# Mutating a minibinder against an HTH cro/C1-type domain-containing protein

A phenylalanine on one of the target's helices stood out in the binding site, surrounded by a leucine, a tyrosine and another phenylalanine from the binder. The target was an HTH cro/C1-type domain-containing protein from Pseudomonadota. The 88-residue minibinder paired its first strand with a target strand and laid its second strand and two helices against the neighbouring surface.

Target sequence: MNTRYPLKTLSQLRPLLVGFRKKQGLTQKEVSARLGVTQQTYARLEANPETASIERLFRVFNVLGIEMTLCETQAAESDAPARDDSPARREAW

Starting binder: SKYITLTITLTPVKNGGPVKAVIVVVVPIDDEELLRELLRFLRSMLRETERALRENPNDELAPQYRRFIRQARRIIRVIERILARFHH

The two are predicted to dock like this:
Amino acid sequence: MNTRYPLKTLSQLRPLLVGFRKKQGLTQKEVSARLGVTQQTYARLEANPETASIERLFRVFNVLGIEMTLCETQAAESDAPARDDSPARREAW
Amino acid sequence: SKYITLTITLTPVKNGGPVKAVIVVVVPIDDEELLRELLRFLRSMLRETERALRENPNDELAPQYRRFIRQARRIIRVIERILARFHH
Repeated sequence: MNTRYPLKTLSQLRPLLVGFRKKQGLTQKEVSARLGVTQQTYARLEANPETASIERLFRVFNVLGIEMTLCETQAAESDAPARDDSPARREAW
Repeated sequence: SKYITLTITLTPVKNGGPVKAVIVVVVPIDDEELLRELLRFLRSMLRETERALRENPNDELAPQYRRFIRQARRIIRVIERILARFHH
């Protein structure tokens, strides 16, 4: 069992990788050449990004001109009907 | 708060334009199993990124690795704090 990425979160990258590559006008062969891998190796990664190492994903994103970052929020649904701006929100401005 | 949301953002590097794509993972804070799975996922990414940075500190991507490491560590701490409430 492959458990490198136990959540299927990264499988959502597949349509995004294809989309970013096509927007750049790049073929899989061109991306693979820039990565220093075979076209088959890149095609497999593009089809199954959840199996790739994080370092390999960073390299692919760099070739496609994008950066991957993380952000977390705790979904504090807005306090009751918007009564006033929370102090934290005002402090951010 | 009832949820923690992890957002994975793909942003253009050169143009600094708006966010191009977002992957969102929403986890109820009372779902211990999913929180631990998310924690395992983040720890794996963190460890691999730290290794990449150590192996080549002058990597063109090193600034991205440092930012990602900082972000992952912050999120891991939040999840660990939530999980501490599940001692039973």

All structures and binding effects described here were predicted by computation, and none was measured. Each mutant was built on the running best, initially the starting binder, and compared with it. Residues belong to the binder unless assigned to the target.

## Methionine in place of Lys2

Lys2, at the start of the first strand, had no steady contact with the target. With methionine there, the mutant ranked about level and was not kept. Met2 lay against target Gln74 and Ala75, but this packing at the edge of the site apparently added little.

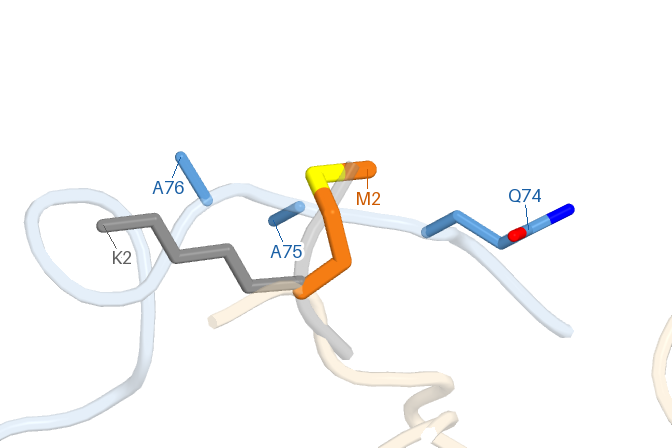
Methionine (orange) in place of Lys2 (gray, overlaid on the new pose), with target Gln74, Ala75 and Ala76 in blue. Dashes in these pictures mark polar contacts in a single prediction; a bond that most other predictions lack is treated as absent in the text.

## Asparagine in place of Thr9

Thr9, in the first strand, formed a backbone hydrogen bond with target Thr69. Asparagine brought a large predicted gain, and this mutant became the running best.

Asn9 made the same bond, while Leu10 lost contact with target Leu16, and Ala21 with target Phe20. These contacts do not explain the gain, and neither does strand preference, which usually favors threonine.

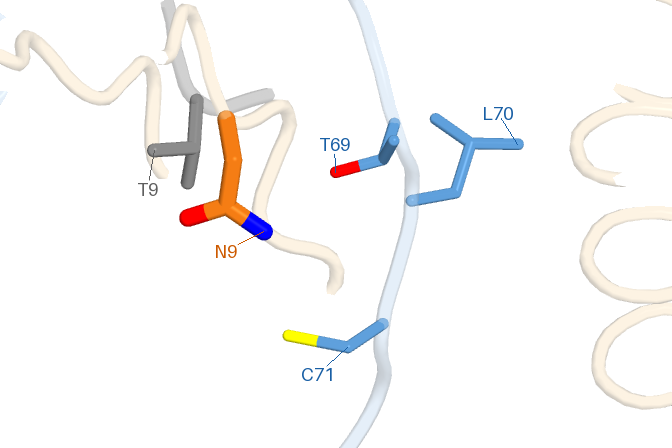
Asparagine in place of Thr9, beside target Thr69, Leu70 and Cys71.

## Valine in place of Asn9 and Tyr65, methionine in place of Glu37, histidine in place of Val78

Asn9 paired with target Thr69. In the helices, Glu37 touched target Pro6, Tyr65 met target Phe58, and Val78 grazed target Glu72 and Gln74. The mutant ranked far lower and was dropped.

Those main contacts survived, and His78 added a hydrogen bond to target Glu72. Removing the favorable asparagine or the aromatic ring of Tyr65 may have been costly, but the four effects could not be separated.

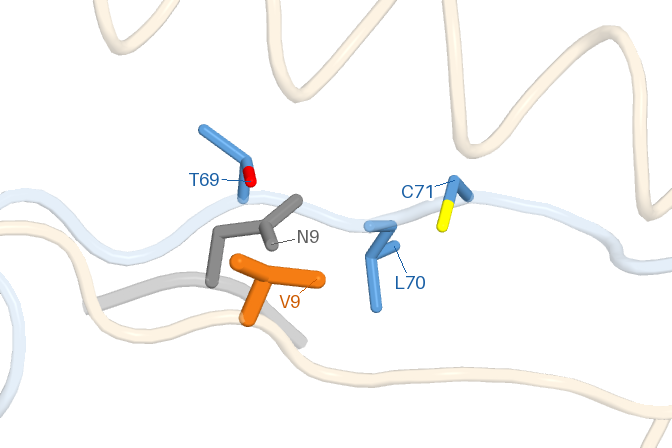
Valine in place of Asn9, beside target Thr69, Leu70 and Cys71.

## Serine in place of Glu48

Glu48, in the first helix, rested against target Ile54 and hydrogen-bonded to its backbone. Serine was predicted to weaken binding, so glutamate stayed.

Ser48 still touched target Ile54 but lost the bond. That residue begins a helix, where backbone NH groups lack their usual partners. A glutamate can reach in and accept a hydrogen bond, whereas serine was probably too short.

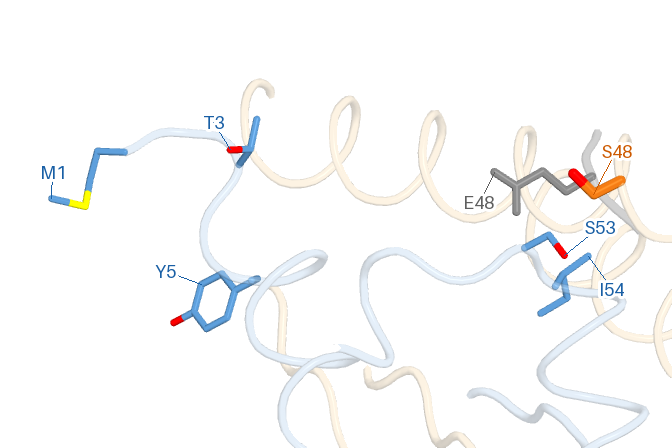
Serine in place of Glu48, near target Tyr5, Ser53 and Ile54.

## Isoleucine in place of Thr11, glutamate in place of Gln71

Thr11 paired with the backbone of target Glu67. Gln71, in the second helix, contacted target Thr69 and Leu70 and hydrogen-bonded to the latter's backbone. The result was a predicted loss, and neither mutation was retained.

Both new residues preserved these interactions, leaving no obvious cause. One possibility is that a charged glutamate was harder to shield from water than a neutral glutamine.

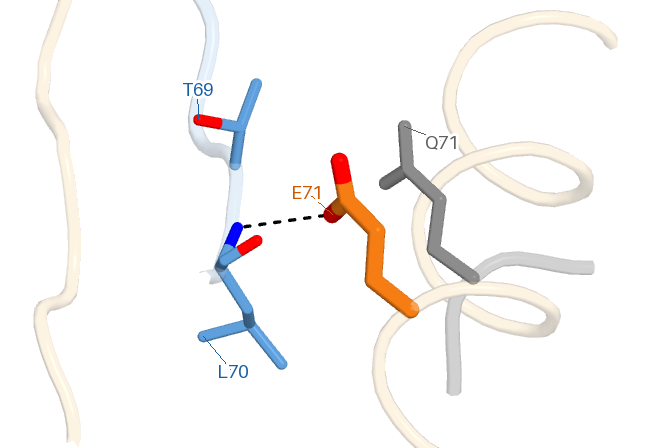
Glutamate in place of Gln71, with target Thr69 and Leu70.

## Aspartate in place of Ser1, isoleucine in place of Thr5, methionine in place of Arg51, serine in place of Leu61

Ser1 brushed target Ala76 and Glu77, Thr5 paired with target Thr73, and Arg51 had no steady partner. Leu61, in the second helix, nestled against target Phe58, Arg59 and Asn62. This combination ranked far below the running best and was discarded.

Asp1 reached target Gln74 and Ile5 kept the pairing, but Ser61 hardly met the target, and Asp59 lost its salt bridge to target Arg59. Losing leucine's hydrophobic bulk is a plausible cause, though it was not tested alone.

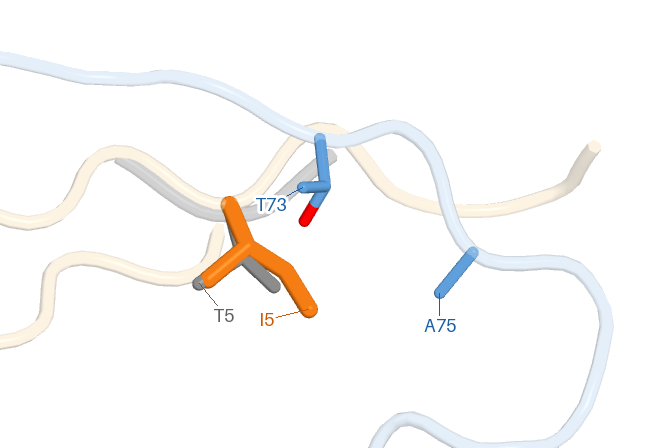
Isoleucine in place of Thr5, near target Thr73 and Ala75.

## Glutamate in place of Lys2, isoleucine in place of Val13, proline in place of Val19, arginine in place of Gln64

Lys2 and Val19 skimmed target Ala76 and Phe20, respectively. Val13, in a loop, covered target Gly65 through Glu67, and Gln64 also touched target Glu67. Predicted binding was essentially unchanged, and the running best stood.

Ile13 kept a backbone bond to target Gly65 but left target Glu67, while Arg64 gained a hydrogen bond to target Asn62. The effects may have been small or may have cancelled.

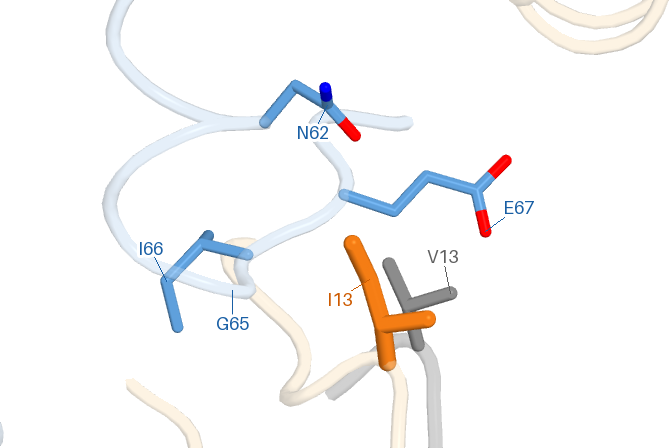
Isoleucine in place of Val13, with target Gly65, Ile66 and Glu67.

## Tyrosine in place of Glu48

Glu48 still held its hydrogen bond to the backbone of target Ile54. Tyrosine caused a large predicted loss and was rejected.

The ring settled against target Phe58 and Arg59, the bond disappeared, and the binder shifted on the target. Tyrosine was probably too bulky for the space glutamate had occupied.

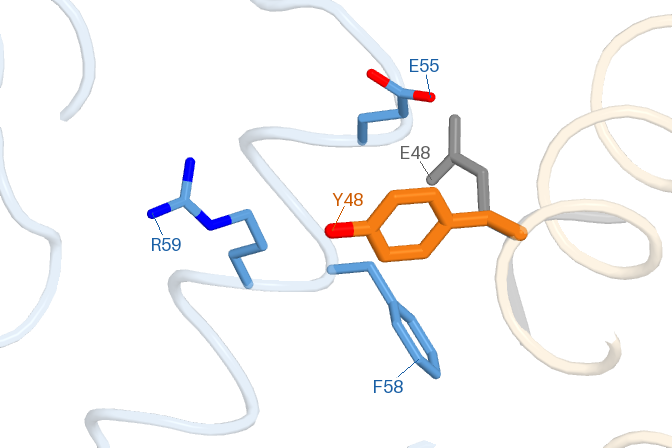
Tyrosine in place of Glu48, with the old binder overlaid on the new pose, near target Glu55, Phe58 and Arg59.

## Phenylalanine in place of Glu37, methionine in place of Glu48

These first-helix glutamates contacted target Pro6 and Ile54, respectively. The double mutant ranked far lower and was set aside.

It could not be placed reliably on the target, so its contacts were unknown. Methionine lacks glutamate's carboxylate, which may have mattered at position 48, but Phe37 could also have contributed.

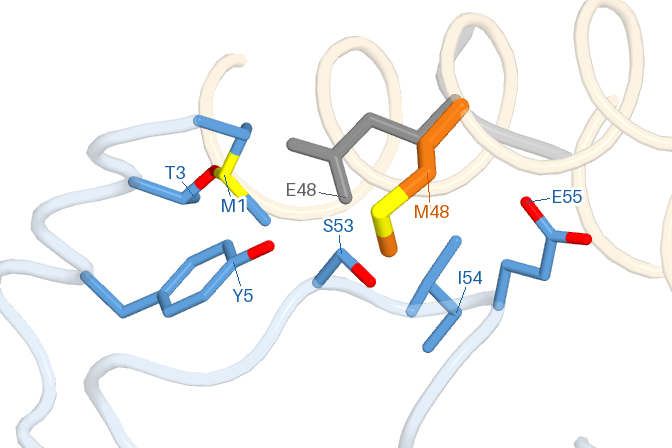
Methionine in place of Glu48, overlaid on the earlier pose, near target Ser53, Ile54 and Glu55.

## Aspartate in place of Asn9, histidine in place of Val13, valine in place of Thr49, leucine in place of Phe68

Asn9 and Val13 made backbone bonds to target Thr69 and Gly65, and Thr49 lightly touched target Ile54 and Phe58. From the second helix, Phe68 spanned target Phe58, Met68 and Leu70. Together the mutations were predicted to weaken binding greatly, and none was kept.

The backbone bonds held and Val49 met target Ile54, but Leu68 fell short of target Met68. A less completely filled hydrophobic patch, or the new charge at position 9, might account for the loss.

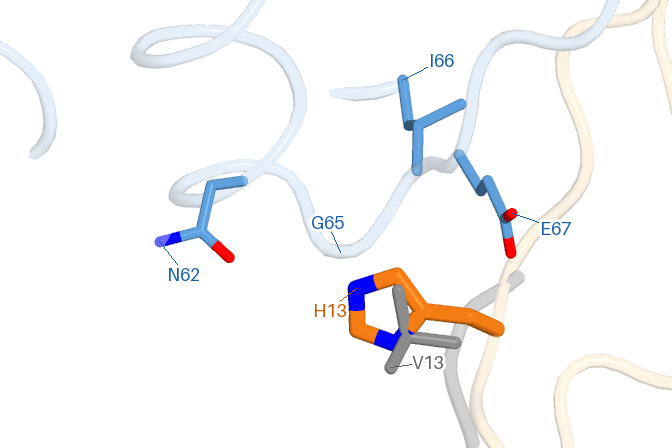
Histidine in place of Val13, beside target Gly65, Ile66 and Glu67.

## Aspartate in place of Ser1, phenylalanine in place of Tyr3, lysine in place of Leu6, glutamate in place of Leu61

Ser1 made only glancing contact, and Tyr3 hydrogen-bonded to target Glu77. Leu6 leaned on target Leu70, and Leu61 on target Phe58, Arg59 and Asn62. A large predicted loss left the running best unchanged.

No dependable binding arrangement emerged. Putting charges where two leucines had met hydrophobic target residues is a likely, though unproven, reason.

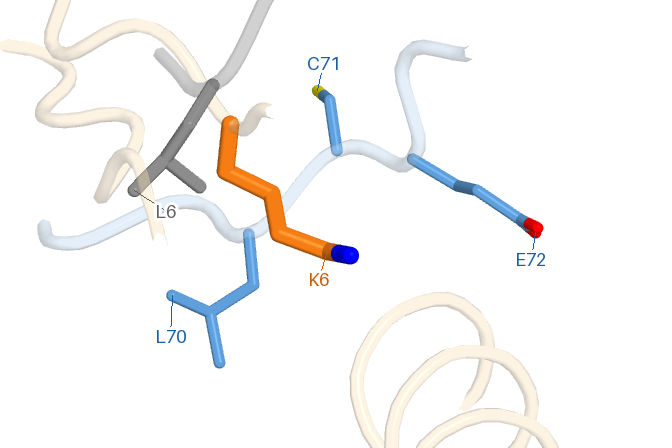
Lysine in place of Leu6, with target Leu70, Cys71 and Glu72.

## Proline in place of Glu37, arginine in place of Ile82

Glu37 touched target Pro6, while Ile82, late in the second helix, had no lasting target contact. The mutant ranked far lower and went no further.

Pro37 only grazed target Tyr5 and Pro6, and Arg82 found no steady partner. The damage may have been internal, since proline lacks the backbone NH that helices rely on and arginine replaced a hydrophobic residue.

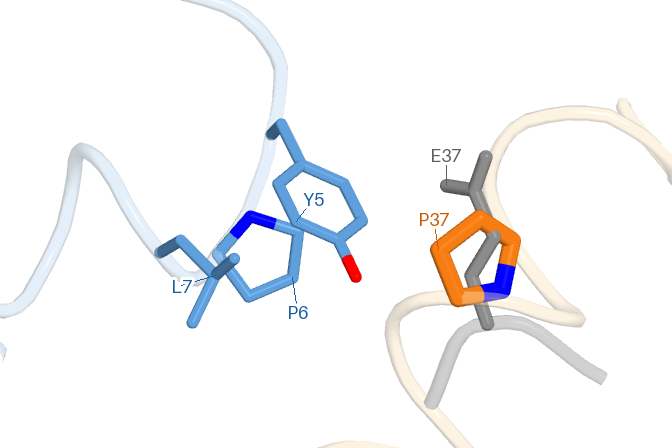
Proline in place of Glu37, near target Tyr5, Pro6 and Leu7.

## Valine in place of Glu48

Glu48 offered target Ile54 both packing and a hydrogen bond. With valine, the design ranked lower, and glutamate was retained.

Like serine, Val48 kept the packing without the bond. Small polar, branched and aromatic replacements had all lost that bond and fared worse, suggesting that it was what made glutamate valuable.

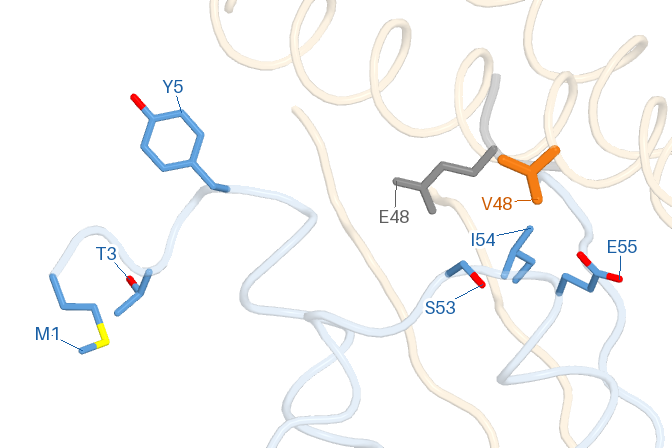
Valine in place of Glu48, near target Ser53, Ile54 and Glu55.

## Isoleucine in place of Thr5 and Val25, serine in place of Thr11, proline in place of Val24

Thr5 and Thr11 paired with target Thr73 and Glu67. In the second strand, Val24 had no steady contact and Val25 touched target Thr9. The set was predicted to strengthen binding, and all four mutations joined Asn9 in the running best.

Both backbone pairings persisted, Pro24 brushed target Arg89 and Arg90, and Ile25 reached target Tyr5 as well as Thr9. Its extra carbon may have improved packing, but no single mutation could be credited. Ile5 had also appeared in a much poorer mutant, which shows how little a combination says about each member.

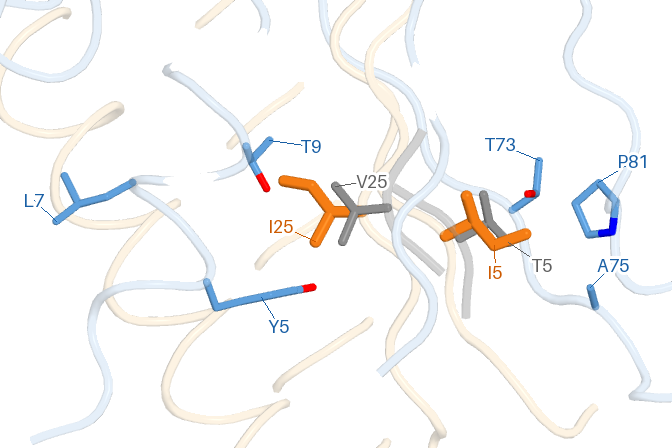
Isoleucine in place of Thr5 and Val25, with target Tyr5, Thr9 and Thr73.

## Valine in place of Leu6, asparagine in place of Glu55

Leu6 lay against target Leu70, while the binder's Glu55, in the first helix, had no steady contact. This mutant ranked higher and became the running best.

Val6 only skimmed target Cys71 and Glu72, and Asn55 stayed unengaged. Leu10 regained target Leu16, while Thr7 lost its packing against target Cys71. The contacts offer no clear explanation, although valine's preference for strands may have helped.

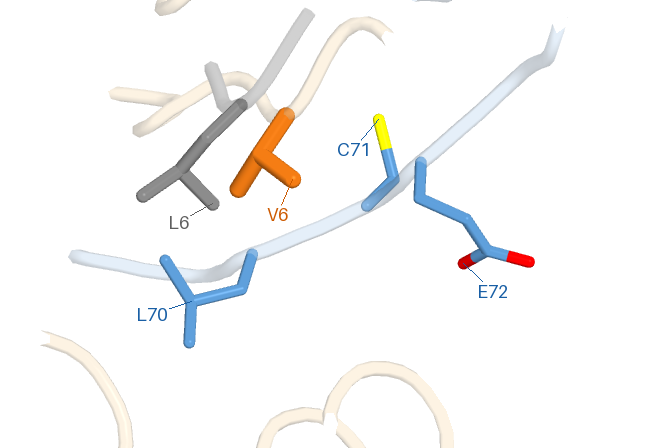
Valine in place of Leu6, beside target Leu70, Cys71 and Glu72.

## Serine in place of Val22

Val22, in the second strand, made no consistent contact with the target. Serine left the ranking about the same and was not adopted. It made only a faint contact with target Ala92, consistent with a position outside the main interface.

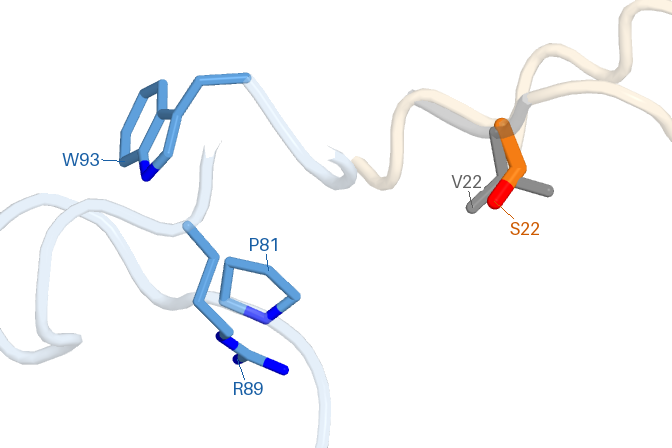
Serine in place of Val22, with target Pro81, Arg89 and Trp93.

## Phenylalanine in place of Tyr3, tyrosine in place of Asp59, glutamate in place of Leu61, tryptophan in place of Phe68

Tyr3 lay along target Glu77 and Ser78, and Asp59, in a loop, formed a salt bridge with target Arg59. Leu61 covered target Phe58, Arg59 and Asn62, while Phe68 met target Ile54, Phe58, Met68 and Leu70. The predicted loss was large, and the running best stood.

Phe3 lost target Ser78, and Trp68 added target Thr69. Tyr59 touched target Arg59 without the charge pairing, and Glu61 hydrogen-bonded to target Asn62 but left target Phe58 and Arg59. The missing salt bridge and hydrophobic cover may have outweighed the new contacts.

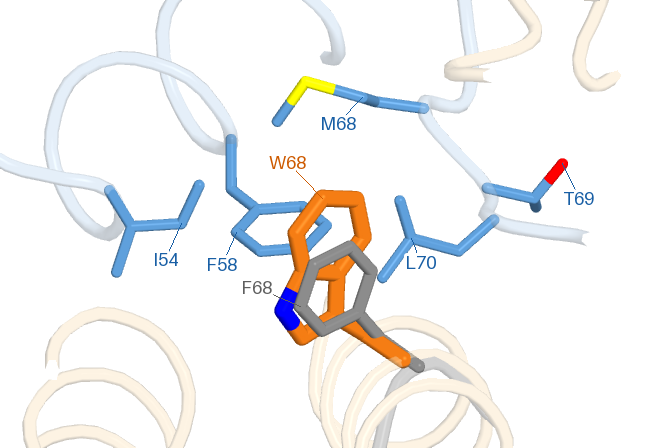
Tryptophan in place of Phe68, among target Ile54, Phe58, Met68, Thr69 and Leu70.

## The final design and what the target wants

The overall best carried Ile5, Val6, Asn9, Ser11, Pro24, Ile25 and Asn55. It ranked far higher than the starting binder, and its interface was predicted with confidence.

Final binder: SKYIIVTINLSPVKNGGPVKAVIPIVVPIDDEELLRELLRFLRSMLRETERALRNNPNDELAPQYRRFIRQARRIIRVIERILARFHH

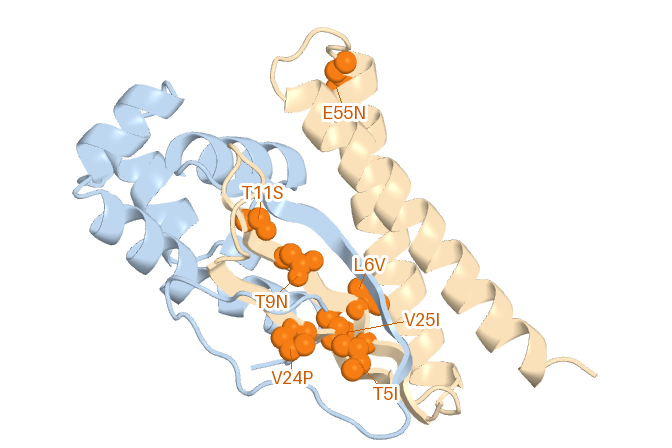
The final complex, with the target in pale blue, the binder in pale orange and the mutated side chains as orange spheres.

The predictions favored a binder that paired its backbone along target Gly65 to Ala75, with hydrophobic side chains alongside. Ile8 met target Met68 and Leu70, Leu10 sat among target Leu16, Phe20 and Phe61, and Ile23 and Ile25 covered the target's N-terminal helical region. Asparagine at position 9 was the only mutation to give a predicted gain by itself, for reasons the contacts did not reveal.

On the helical side, the clearest preference was for glutamate at position 48, within hydrogen-bonding reach of the backbone of target Ile54. Less directly, the combined mutants supported keeping Leu61, Tyr65 and Phe68 around target Phe58, and Asp59 opposite target Arg59.

The predictions disfavored every replacement tried for Glu48, along with combinations that made position 61 polar, charged position 6, shrank the aromatic residues around target Phe58 or put proline in the first helix. Extra contacts at the rim were not enough to improve predicted binding.